The target is the resolvase/invertase-type recombinase catalytic domain-containing protein from Rhodobacterales, and its sequence is: MIAALYLRSAVSDDDAIAEQRRLCTDYAEARGWRILDVIVDNGVGGIGVARGLTVLRDRIANGDAQAIIATDLARISRDPCHAHAFARFCRQHGADLCIVEHPIGLDTLLDLTDSVADYDKLYAERKNRL
The binder is a nanobody, numbered straight along its chain, and the starting design is: QVQLVESGGGLVQAGGSLRLSCAASGFTFREGVFHWYRQAPGKEREWVAAIIVLLDMKHYADSVKGRFTISRDNAKNTVYLQMNSLKPEDTAVYYCNVLVFSGGRRVGDYWGQGTQVTVSA

This is the structural model for those sequences.
Amino acid sequence: MIAALYLRSAVSDDDAIAEQRRLCTDYAEARGWRILDVIVDNGVGGIGVARGLTVLRDRIANGDAQAIIATDLARISRDPCHAHAFARFCRQHGADLCIVEHPIGLDTLLDLTDSVADYDKLYAERKNRL
Amino acid sequence: QVQLVESGGGLVQAGGSLRLSCAASGFTFREGVFHWYRQAPGKEREWVAAIIVLLDMKHYADSVKGRFTISRDNAKNTVYLQMNSLKPEDTAVYYCNVLVFSGGRRVGDYWGQGTQVTVSA
């Protein structure tokens, strides 16, 4: 298994990034997985939000990474809609998404995030129907 | 046997606060996706907030963002709705709902009995 690590802090925080790297590295090493790349979004404001995720998507789409490791799903996004979309992208390209804090399968992540992601849209549609 | 018991409703003046509780039993709590809904007299049921317990991932209706906070206590198998800056428009019966997952699959959809919240002007 060839993995890419994704590490993110919204506020520049080298200690937080180092801890995420340690946890994700330990996760991969415990499984005998090879780490292809460590992608870091440290202190990324609004203009840089997509940069590391864009690189990550390229690794997935090209088949270079077979698994993505992050400490928790909030590293990808705190928004259940965006998190669901990313998990779908991984599945569509045959990549796994591994969450160190909650080692559950990609299909479970998809089902959990899907169960919440559509309510905001559904609520807006019902609110507009009079 | 899945059970949800809401509590913490009552009468409060506008600008006040209440904390609703939803005590859950009969399933593995951390595998639940909880929602709060509310229904005012003569209106359709309205979604308020959700939490994916396992991920601590939260989502809110626009009408309550910044005023309401959903949270969970894994030790007590309980989900909370902290309601601040209450308005008369928040007057409704509040319902706890849970989508139960097992083995990564949704296996159930359960509702509590509701708790009344009344906000006076």
Structures and outcomes alike here are computed, not measured: a model predicted each interface and scored how binding should change.

Trial 1 made the edit V33Y + M57W + F101Y, one change in each of the binder's three CDRs. It ranked far lower than the starting design, which therefore stayed the working design. Before the edit, V33 made only slight contact with the target's L112, S115 and V116. M57 lay against L73, R78 and P80, and F101 against D111, L112 and S115. With all three changed, the model found no placement it trusted. Added bulk at 33 and 57 may have crowded the interface, but the trial can't say which edit did the harm.

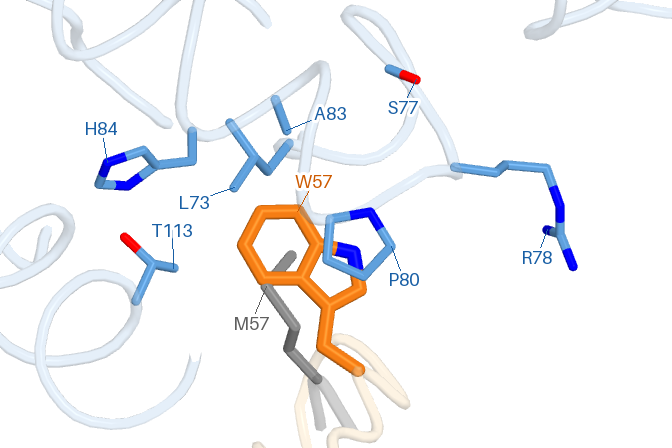
M57W in close-up, with the old side chain in gray, the new one in orange and target residues including L73, R78 and P80 in blue. In every panel, a dashed line is a polar contact in that particular model; a bond that most other predictions lack is treated as absent in the text.

Trial 2 was E31G, in CDR1. It came out level with the working design, so E31 stayed. Neither the glutamate nor the glycine had a steady contact with the target. The edit removed a negative charge and a whole side chain, and the prediction hardly moved, presumably because this position sits outside the working interface.

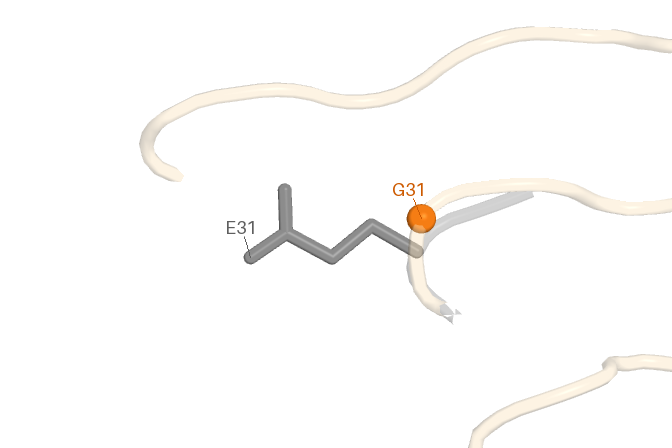
E31G in close-up, where no target residue is close enough to be drawn.

Trial 3 was A50M, in CDR2. It ranked lower than the working design, and A50 was kept. The small alanine had touched the target's V116, and the longer methionine touched it too. What changed was next door: the binder's H59 lost its own contact with V116. A likely reading is that the larger side chain took up room that H59 had been using.

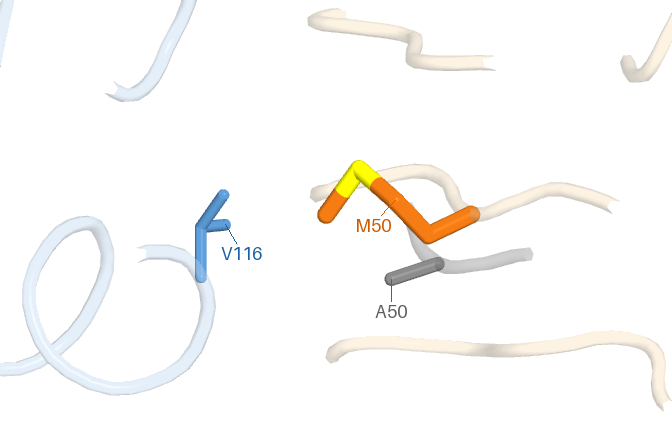
A50M in close-up, with the target's V116.

Trial 4 was L55S, also in CDR2. It came out far behind in the prediction, and L55 stayed. The leucine had rested against the target's H102 and L109. With serine there, the model no longer settled on a binding arrangement. Serine is small and polar, so it probably offers too little to a greasy neighbor like L109.

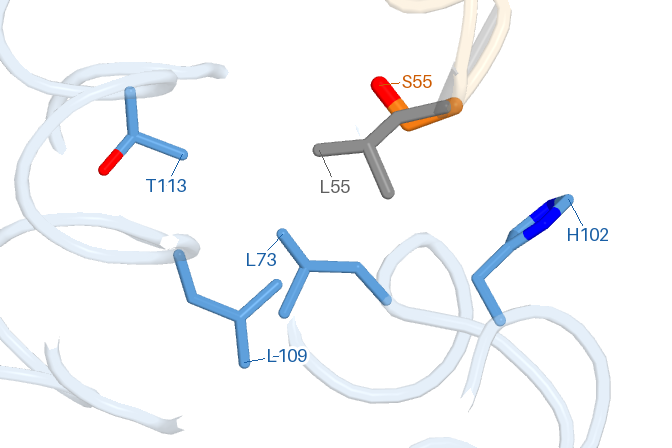
L55S laid onto the earlier design's pose, with the target's L73, H102, L109 and T113.

Trial 5 moved one residue along, to L54F. It too ranked far lower, and the working design kept L54. That leucine did two jobs: its backbone hydrogen-bonded to the target's H102, and its side chain lay against H102 and I104. With phenylalanine, no trustworthy pose came back. Both side chains are nonpolar, so a loss of greasiness can't be the reason, and the contacts don't supply another.

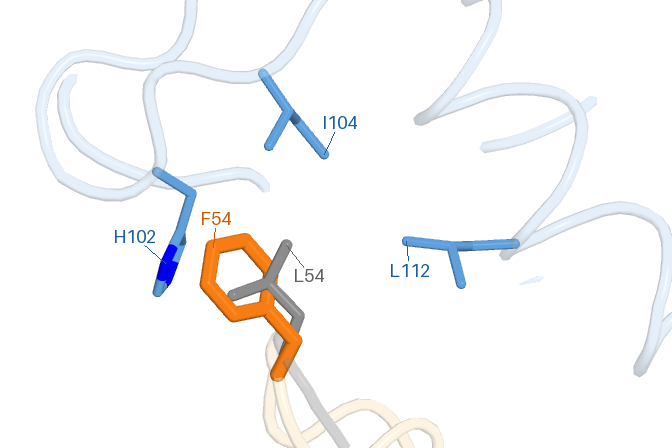
L54F in close-up, with the target's H102, I104 and L112.

Trial 6 was L54S + G104Y + R105G, one edit in CDR2 and two in CDR3. It ranked lower, though not drastically, and none of the three was carried forward. S54 kept the backbone hydrogen bond to H102 but lost the side-chain contacts with H102 and I104. In CDR3, G104 had brushed T108 and D111, while Y104 had no steady contact; G105 gained a faint touch on D111. The shorter, polar serine may have cost some nonpolar contact, but the CDR3 edits could have contributed as well.

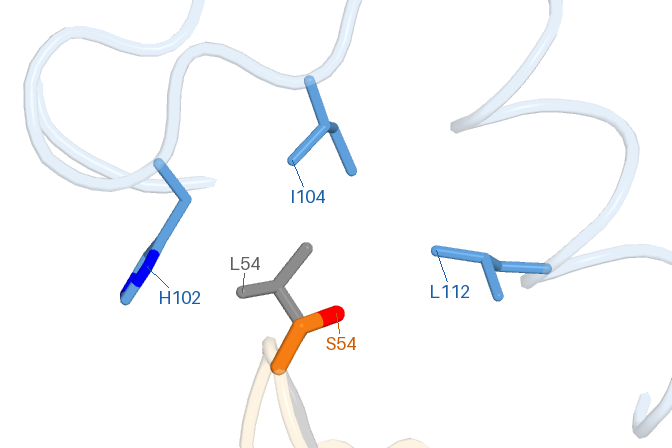
L54S in close-up, with the target's H102, I104 and L112.

Trial 7 was L54A, on its own. The prediction put it far behind, and L54 stayed once more. Here the model lost confidence in the pose altogether, and with it the contacts to H102 and I104. Alanine is nonpolar but short, so a plausible reason is that it couldn't fill the space the leucine had filled.

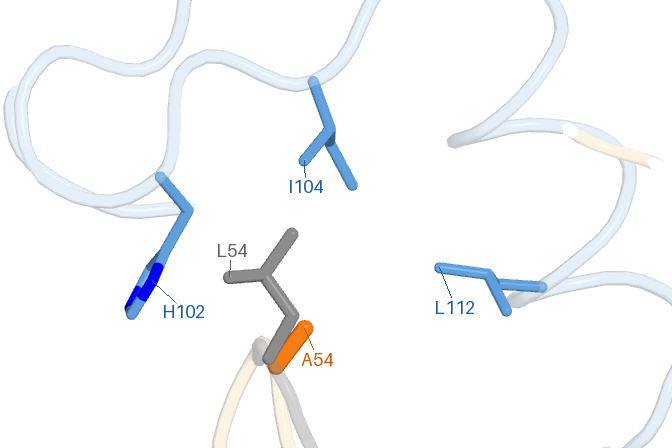
L54A in close-up, with the target's H102, I104 and L112.

Trial 8 returned to the neighboring position with L55Q. It ranked far lower, and L55 was kept. Again the leucine's contacts with H102 and L109 gave way to no dependable pose. Glutamine is much closer to leucine in size than serine is, yet it fared no better in these broad terms. That suggests polarity itself is unwelcome here.

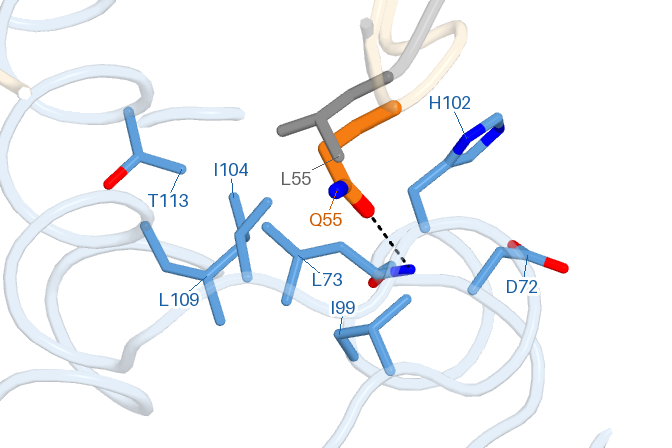
L55Q in close-up, with target residues including H102, I104 and L109.

Trial 9 was M57F + H59M + S102P, two edits in CDR2 and one in CDR3. It ranked higher, and all three edits went into the new working design. F57 kept the methionine's contacts with L73, R78 and P80, and M59 kept the histidine's with P80 and V116. Residue 102 had no steady contact before or after. Elsewhere, the binder's Y37 now met R126, E44 met K127 and W47 met Y123, while A50 let go of V116. An aromatic ring may suit the mixed surface around position 57, but the edits came together and the credit can't yet be divided.

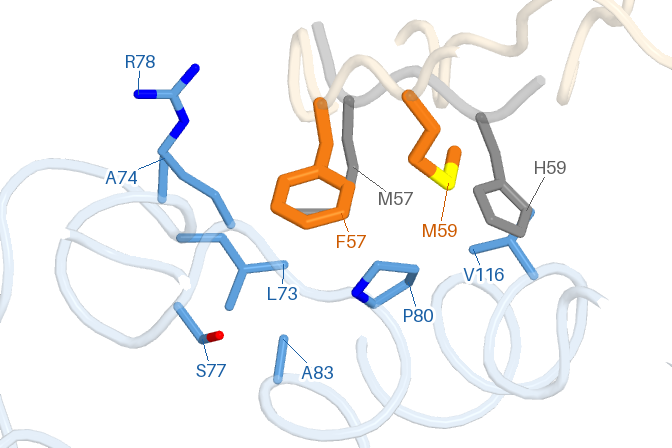
M57F and H59M in close-up, with target residues including L73, R78, P80 and V116.

Trial 10 was V33N + L54F + L55F, spanning CDR1 and CDR2. It came out far behind the new working design, which stayed as it was. In that design, L54 kept its backbone bond to H102 and lay against I104 and L112, while L55 lay against I104 and L109. V33 still made only light contact with L112, S115 and V116. After the edits, there was no confident placement. L54F had already failed alone in the starting design, so it is a suspect, but the trial doesn't isolate it from the other two.

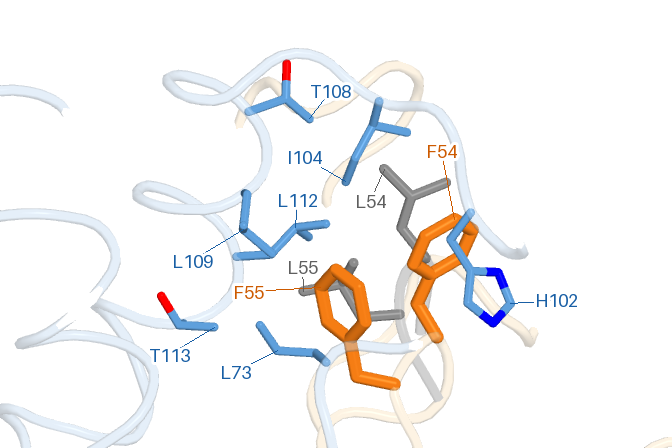
L55F and L54F in close-up, with target residues including H102, I104, L109 and L112.

Trial 11 was M59H, which put the original histidine back while leaving F57 and P102 in place. It ranked about the same as the working design, so M59 stayed. H59 still touched P80 but not V116, and A50 regained V116. Y37 lost R126, and E44 lost K127. The two side chains seem nearly interchangeable here, which suggests that most of trial 9's gain came from M57F, S102P or the combination.

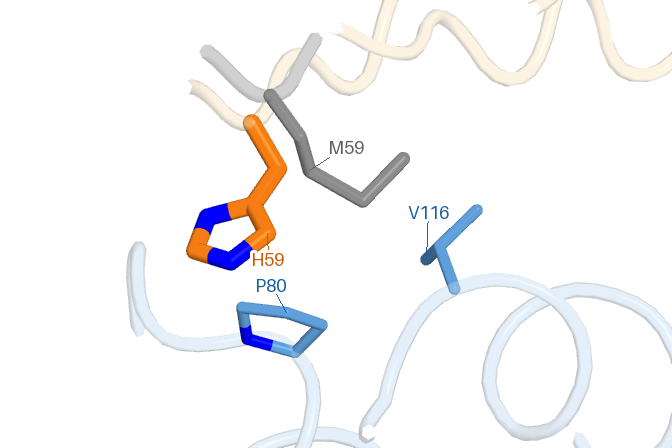
M59H in close-up, with the target's P80 and V116.

Trial 12 was L54F + L99I + D109E, the last two in CDR3. It ranked far lower, and nothing was carried forward. L99 had rested against the target's R126, and D109 had formed a salt bridge with R129. Isoleucine is still nonpolar and glutamate is still negative, so both CDR3 edits kept the basic chemistry. Even so, the model gave no reliable pose, and the trial can't tell us which edit was responsible.

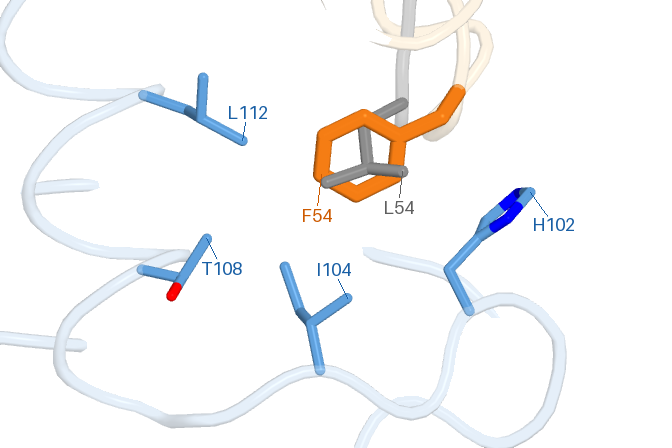
L54F in close-up, with the target's H102, I104, T108 and L112.

Trial 13 was L99W alone. It came out far behind, and L99 stayed. This one is a puzzle: the tryptophan still lay against R126, and F57 even picked up a contact with S77. The listed contacts don't explain the drop. It's a useful reminder that keeping a contact doesn't guarantee keeping the predicted binding.

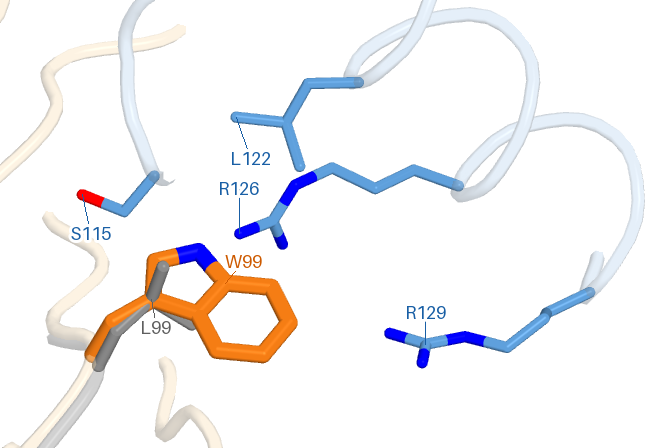
L99W in close-up, with the target's S115, L122, R126 and R129.

Trial 14 was L54H. It ranked higher, and H54 joined the working design. The backbone bond to H102 and the contact with I104 both remained. The histidine side chain added a hydrogen bond to the backbone of P103, while the contact with L112 went, as did E44's with K127. A side chain able to hydrogen-bond probably made better use of this loop than the leucine could.

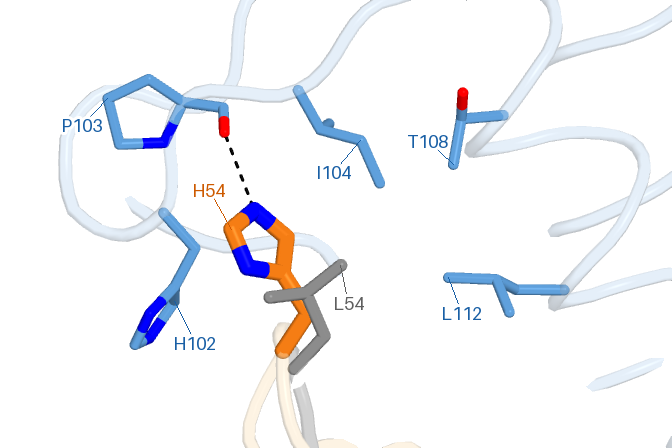
L54H in close-up, with target residues including H102, P103 and I104.

Trial 15 was H35W + H54Y + D56T, one edit in CDR1 and two in CDR2. It ranked far lower, so H35, H54 and D56 all stayed. Y54 kept the backbone bond to H102 and touched H102 and I104, but the side-chain bond to P103 was gone. W35 kept Y119 and added V116, while T56 lost a faint touch on H102. Around them, W47 lost Y123, I52 lost T113, and L55 exchanged I104 for H102. Losing the P103 bond may have hurt, but with three edits and so much rearrangement, that's only a possibility.

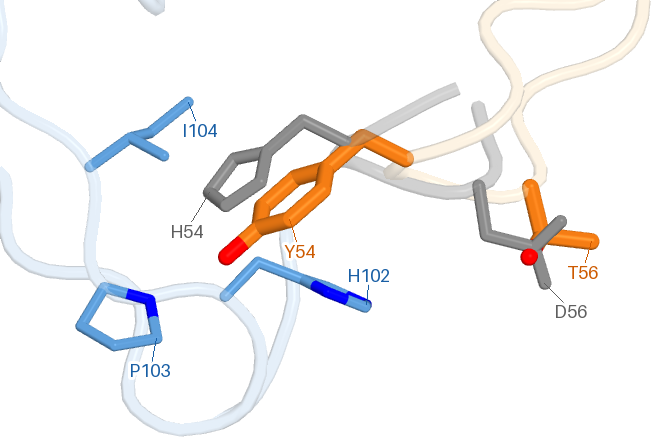
H54Y and D56T in close-up, with the target's H102, P103 and I104.

Trial 16 was H54W. It came out ahead in the prediction, and W54 replaced H54. The tryptophan kept everything the histidine had: the backbone bond to H102, the side-chain bond to the backbone of P103 and the contact with I104. It also reached T108 and L112. Its large aromatic side chain, which can still hydrogen-bond, plausibly combines the benefits of the leucine and the histidine.

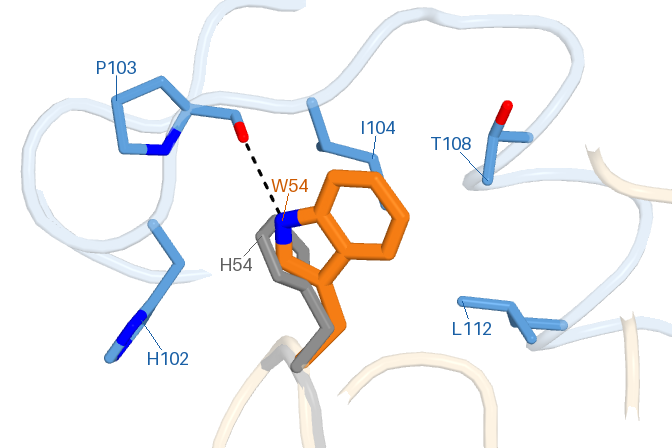
H54W in close-up, with the target's H102, P103, I104, T108 and L112.

That made it the best design overall, ranked far higher than the start and carrying L54W + M57F + H59M + S102P: QVQLVESGGGLVQAGGSLRLSCAASGFTFREGVFHWYRQAPGKEREWVAAIIVWLDFKMYADSVKGRFTISRDNAKNTVYLQMNSLKPEDTAVYYCNVLVFPGGRRVGDYWGQGTQVTVSA

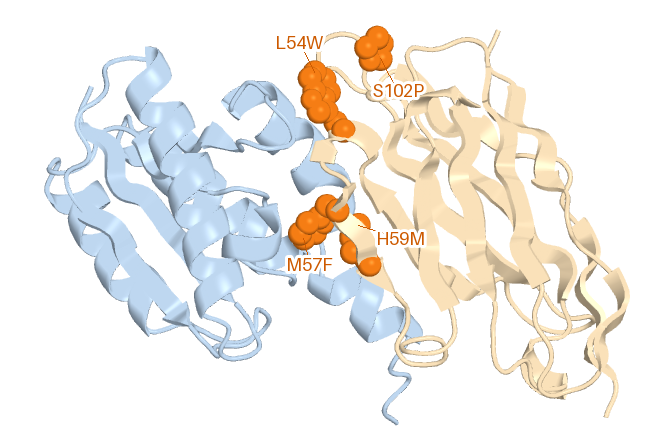
The whole final complex, with the target in pale blue, the binder in pale orange and the side chains that differ from the start as orange spheres.

So what does this target seem to want? The predictions favor a binder that works mainly through CDR2, with help from CDR3. At 54, facing the loop at H102 to I104 and the helix behind it, they favor a side chain that is both large and able to hydrogen-bond. Tryptophan ranked best, then histidine, then leucine. Alanine and phenylalanine fell far behind on their own; serine and tyrosine also lost, but only alongside other edits.

At 55, keep leucine against I104 and L109. Serine and glutamine each failed alone, while phenylalanine was tried only in company. At 57, a large nonpolar side chain suits L73, A74, R78 and P80. Phenylalanine is the favored choice, though its share of the gain was never isolated, and tryptophan failed only as part of a group. At 59, methionine and histidine look about equal against P80.

Keep 50 small, and leave L99 alone, since tryptophan there cost a great deal for reasons the contacts don't show. I52, against L112, T113 and V116, was never edited. F101, against D111, L112 and S115, was changed only within a losing group, so keeping both is the cautious choice. Position 31 looks free to vary. Above all, avoid small or polar replacements at 55, and don't assume at 54 that one aromatic ring can stand in for another.